# A nanobody against a Micromonosporaceae JAB domain protein

The surface this nanobody covers combines short stretches of helix with exposed loops, mixing aromatic, aliphatic and charged side chains. It belongs to a JAB domain-containing protein from Micromonosporaceae. Every structure and outcome here is a computed prediction, with no laboratory measurement behind it.

Target sequence: MMSEYPSPAQLALVYAHAADAYPVECCGFIRASDVRRCVNVLDELHRARPAEYRTAATGYAFGVADLRELSDSFDSDDPVRVVYHSHPDVGAYFSAEDARYAVFEGQPVHPVDHLVVDATAEGVRGARLFRFDPAIGAYAAAATYDAPHPAVLP

Starting nanobody: DVQLVESGGGLVQPGGSLRLSCAASGDTFGLLSMGWYRQAPGKQRELVATITSYGITKYADSVKGRFTISRDNAKNTVYLQMNSLRPEDTAVYYCNAILGPLSVLRENYWGQGTLVTVSS

Numbering is sequential along each chain, without an antibody scheme. Mutations are always in the binder, and target residues are marked as such. Each round is compared with the working design, the best so far.

## CDR2 and its neighbouring loops

Round 1: I56S is predicted to improve binding. The CDR2 isoleucine only grazes target Q107, whereas serine hydrogen-bonds to it, and binder T52 now packs against it too. A small hydroxyl group seems to suit this polar amide. S56 joins the working design.

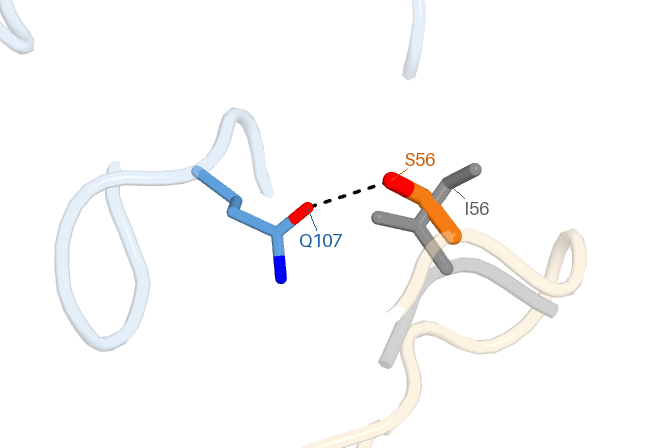
I56S beside target Q107, with the old side chain in gray, the new one in orange and target residues in blue. Throughout, dashed lines are the polar contacts of just the one model drawn; some don't hold up in repeat predictions, and the text doesn't count them.

Round 2 tests L31I with Y54N, and the predicted verdict is a large loss. In the working design, L31 in CDR1 rests on target L67 and R68. Y54 in CDR2 lies against target H110 and P111 and hydrogen-bonds to the backbone of target P108. The variant has no reliable pose, so neither mutation can be singled out.

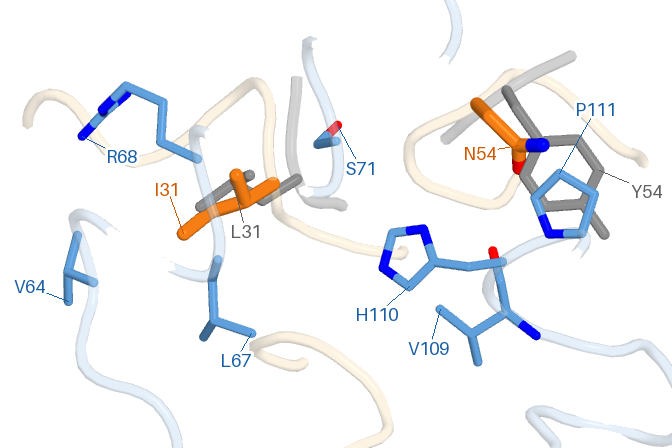
L31I and Y54N with target V64, L67, R68, S71, V109, H110 and P111.

Round 3 evaluates K58R with R106S. This binder is expected to bind more weakly than the working design. In CDR2, R58 keeps the lysine's hydrogen bond to the backbone of target E105 and adds packing on target G106 and Q107. In CDR3, S106 still touches target Y101 but loses the arginine's bonds to the backbone of target R100 and V103. That loss may outweigh the added packing, though the mutations are not tested separately.

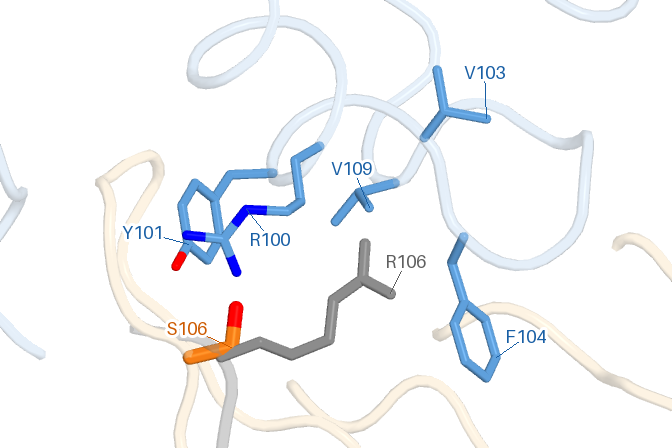
R106S with target R100, Y101, V103, F104 and V109.

Round 4: with S33G and S53N, the binder is predicted to bind far worse. S33 in CDR1 packs against target F104, while S53 in CDR2 just brushes target V109. Glycine removes a side chain and asparagine enlarges one, but the variant cannot be placed with confidence, leaving the cause open.

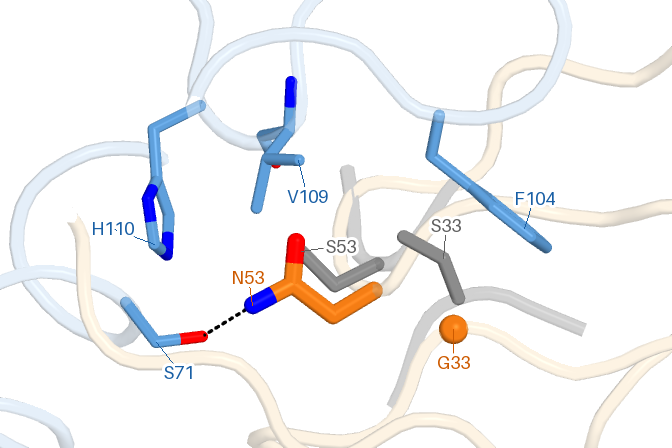
S33G and S53N with target S71, F104, V109 and H110.

## CDR1, CDR3 and the surface around target F104

Round 5: the G100Y variant is modelled as binding less tightly. This CDR3 glycine makes only glancing contact with target L67, V109 and H110. Tyrosine packs against target Y101, F104 and V109, but binder R106 loses its bond to the backbone of target V103. The ring may be too bulky to fit without disturbing the loop.

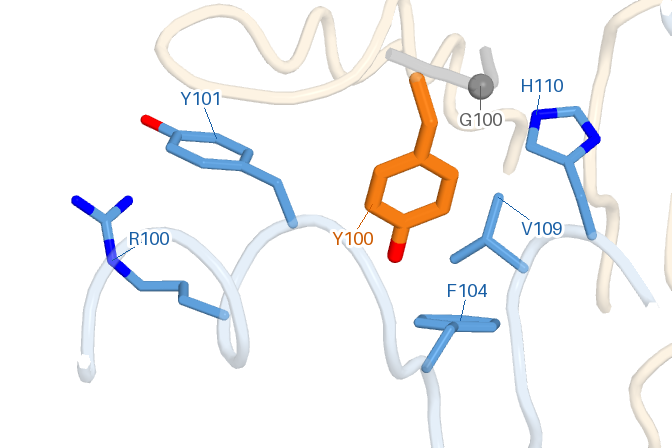
G100Y with target R100, Y101, F104, V109 and H110.

Round 6: if L31R is applied, predicted binding drops sharply. Arginine gives up the leucine's packing on target L67 and R68 for a salt bridge to target D75. Binder F29 picks up contacts with target V64 and L67, while framework L47 loses touch with target E105. The new charge pair apparently cannot replace nonpolar packing on this helix.

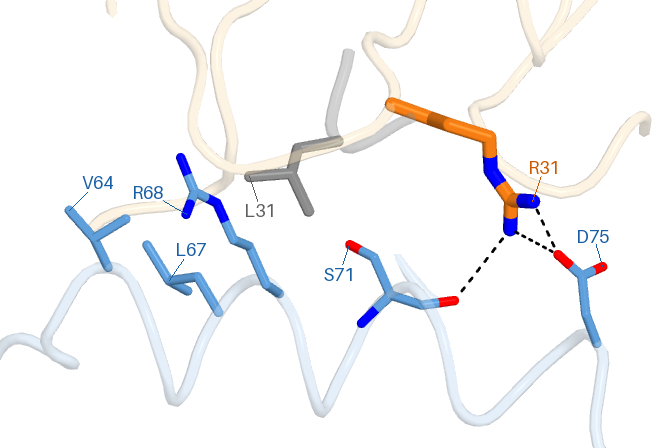
L31R with target V64, L67, R68, S71 and D75.

Round 7: S56I with R106P is predicted to weaken binding. Isoleucine replaces the hydrogen bond to target Q107 with packing, undoing round 1. Proline stays against target Y101 but cannot donate the arginine's bonds to target R100 and V103, and binder L105 leaves target Y53. The reversal at position 56 could explain the decline, so proline's share is uncertain.

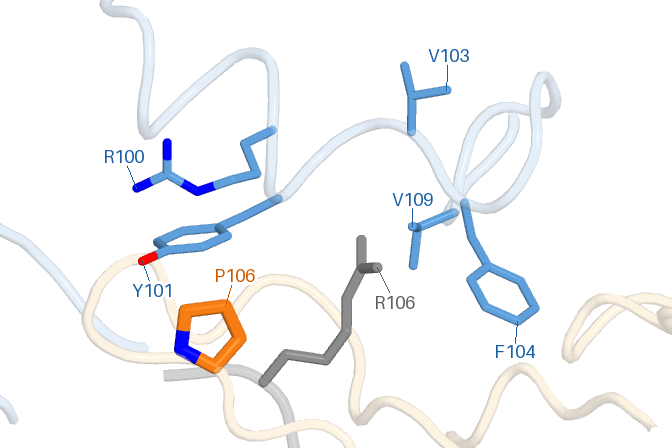
R106P with target R100, Y101, V103, F104 and V109.

Round 8 tests I98R, and the computed verdict is a heavy loss. Both side chains pack against target F104 at the base of CDR3. Elsewhere, new packing appears on target V109, but binder T52 leaves target Q107, and binder V104 and R106 lose their bonds to target Y101 and R100 respectively. A long, charged side chain probably fits poorly here and shifts its neighbours.

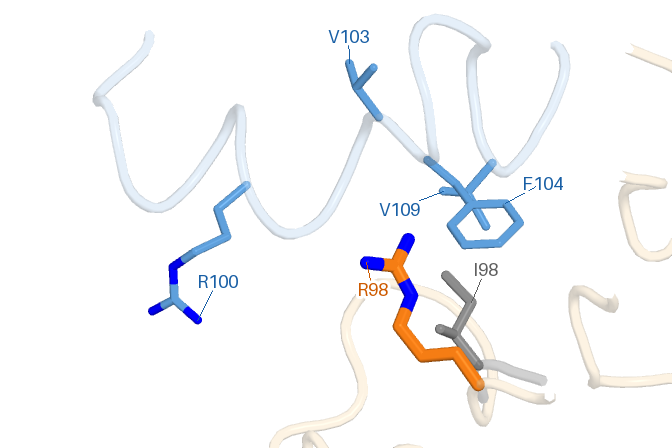
I98R with target R100, V103, F104 and V109.

Round 9 evaluates D27I with Y54F. This binder is expected to bind much more weakly. D27 in CDR1 has only slight contact with target R68 in the working design. Phenylalanine keeps the ring of Y54 but lacks the hydroxyl suited to bonding with the backbone of target P108. That is a plausible cause, but no dependable pose emerges and D27I may contribute.

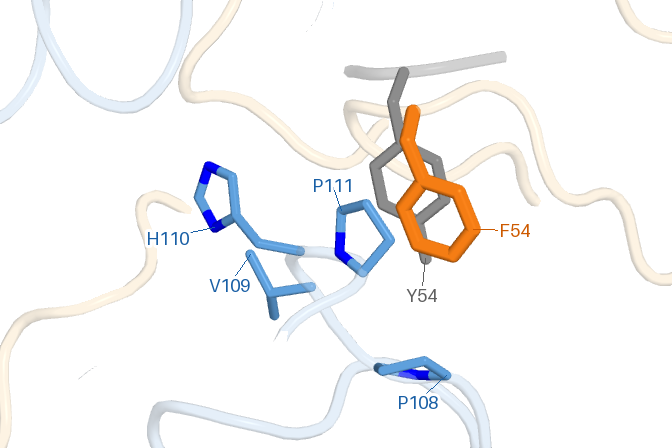
Y54F with target P108, V109, H110 and P111.

Round 10: with S33D and S56T, the binder should bind far worse, according to the prediction. Aspartate puts a charge where serine meets the nonpolar ring of target F104. Threonine adds a methyl group where serine bonds to target Q107. The modelled arrangement is too uncertain to show which matters. The working design still carries only I56S.

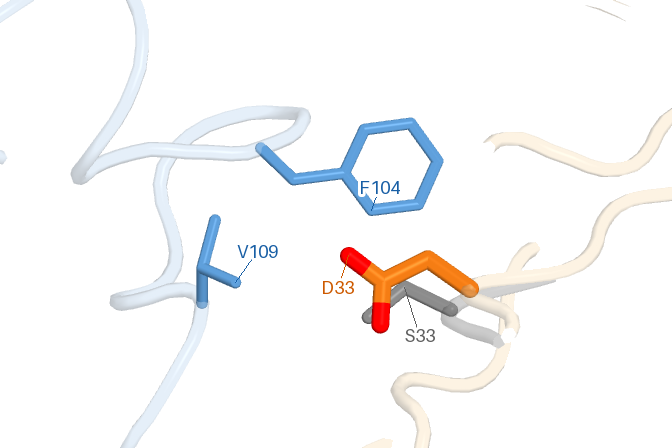
S33D with target F104 and V109.

## The CDR3 loop

Round 11: the variant with L102G and V104T is modelled as binding more tightly. L102 only skims target A61 and F62, and glycine also makes little contact. Valine packs on and backbone-bonds to target Y101, whereas threonine lies against target R54. Binder P101 gains a backbone-to-backbone hydrogen bond with target F62, suggesting that the loop settles differently. Both mutations are kept.

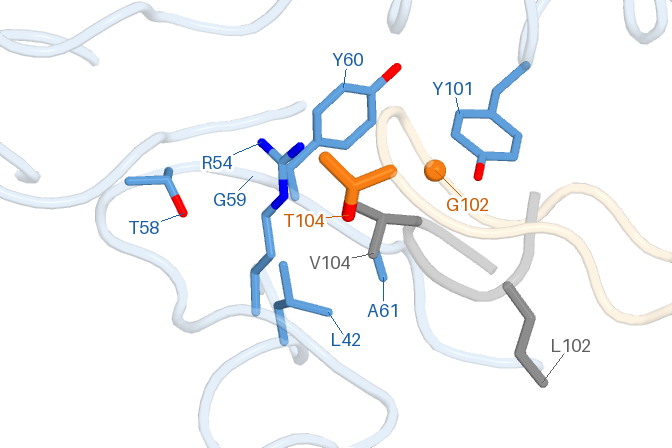
L102G and V104T with target L42, R54, T58, G59, Y60, A61 and Y101.

Round 12: if G30S and P101G are applied, predicted binding goes up. Position 30 in CDR1 remains at the edge of the interface near target S71, and G101 retains the bond to target F62. Binder L99, Y54 and framework Y37 gain packing on target L67, P108 and E105 respectively. Meanwhile, binder R106 loses its contacts with target R100 and Y101, so these appear dispensable in this loop. Added flexibility may help, though neither mutation is isolated. Both are carried forward.

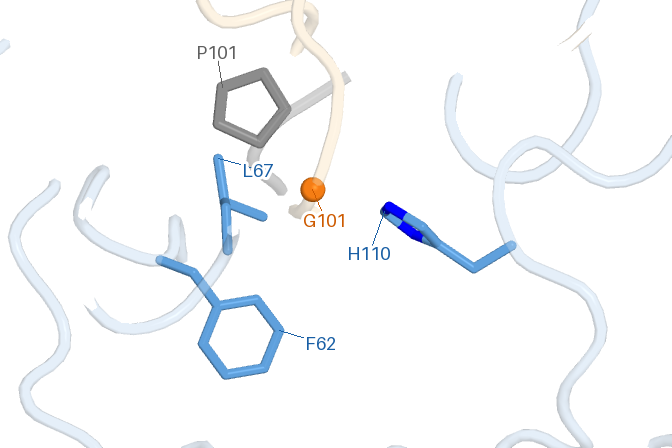
P101G with target F62, L67 and H110.

Round 13: G100S is predicted to leave binding about the same. Serine adds a hydrogen bond to the backbone of target Y101 and packs on target V109, while binder Y54 loses its packing on target P108. Alongside round 5, this suggests room for a small side chain but not a large ring. The working design keeps glycine.

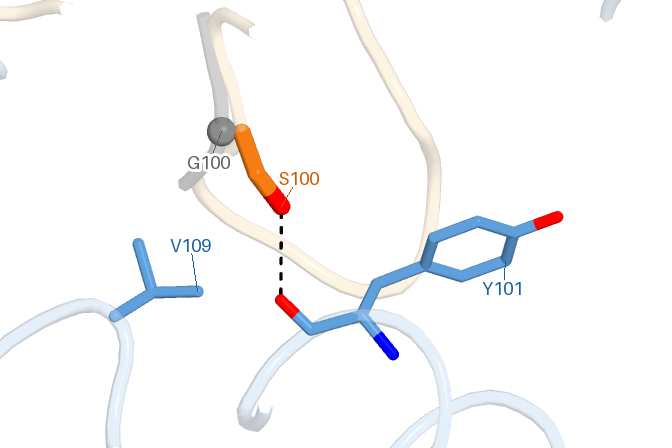
G100S with target Y101 and V109.

Round 14 tests T104V, and the predicted verdict is neutral. Threonine by now packs against target Y53, and the similarly shaped valine does too, also reaching target L42. The hydroxyl seems unnecessary. This points to L102G as the more useful mutation in round 11, although the loop has changed since. T104 stays.

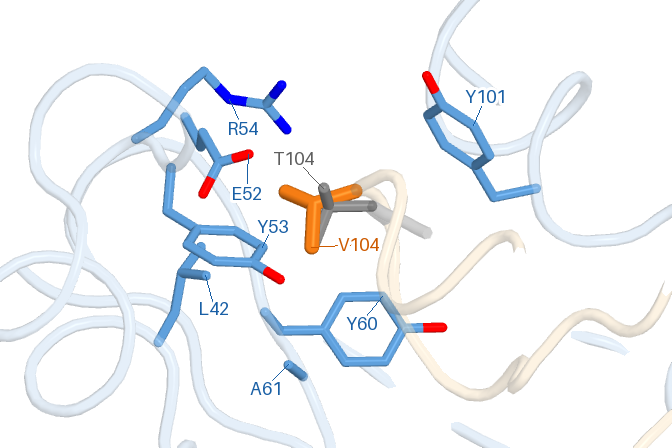
T104V with target L42, E52, Y53, R54, Y60, A61 and Y101.

Round 15 evaluates L99N. This binder is expected to bind more weakly. Leucine packs against target L67, which the polar asparagine hardly reaches. Binder T104 and R106 also lose packing on target Y53 and L45 respectively. The leucine pair probably helps seat CDR3, and L99 is retained.

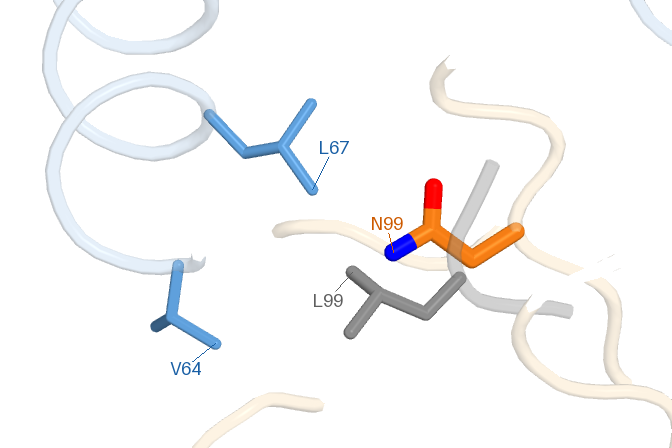
L99N with target V64 and L67.

## The whole interface

The best design comes from round 12 and carries G30S, I56S, P101G, L102G and V104T. Its interface is modelled with confidence, and it is predicted to bind far better than the starting nanobody.

Final sequence: DVQLVESGGGLVQPGGSLRLSCAASGDTFSLLSMGWYRQAPGKQRELVATITSYGSTKYADSVKGRFTISRDNAKNTVYLQMNSLRPEDTAVYYCNAILGGGSTLRENYWGQGTLVTVSS

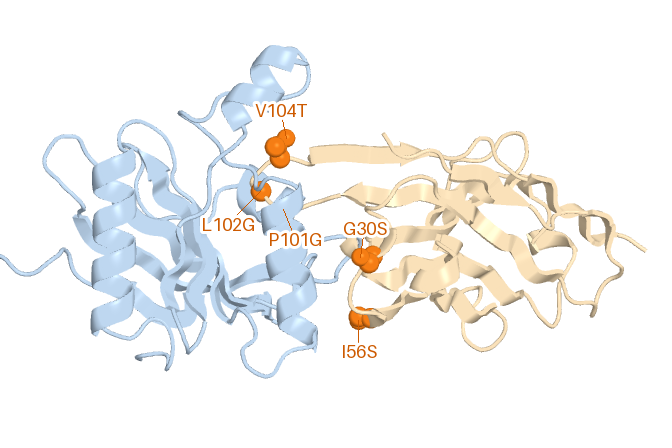
The final complex, with the target in pale blue, the binder in pale orange and side chains that differ from the start as orange spheres.

The predictions favor nonpolar side chains at two sites: binder L31 and L99 against target L67, and binder I98 against target F104. On the adjoining target loop, they favor serine at binder position 56 to bond with target Q107. Binder Y37 and K58 hydrogen-bond to target E105, and binder Y54 covers target P108, H110 and P111. Y54 and S33 look worth keeping, though both are changed only in paired mutations.

In CDR3, the predictions favor small residues at positions 100 to 102, with G101 bonding to the backbone of target F62 and S103 to target R54 and Y60. Position 104 accepts threonine or valine against target Y53. They argue against arginine at 31 or 98, asparagine at 99 and a bulky ring at 100, even where the substitution creates new contacts.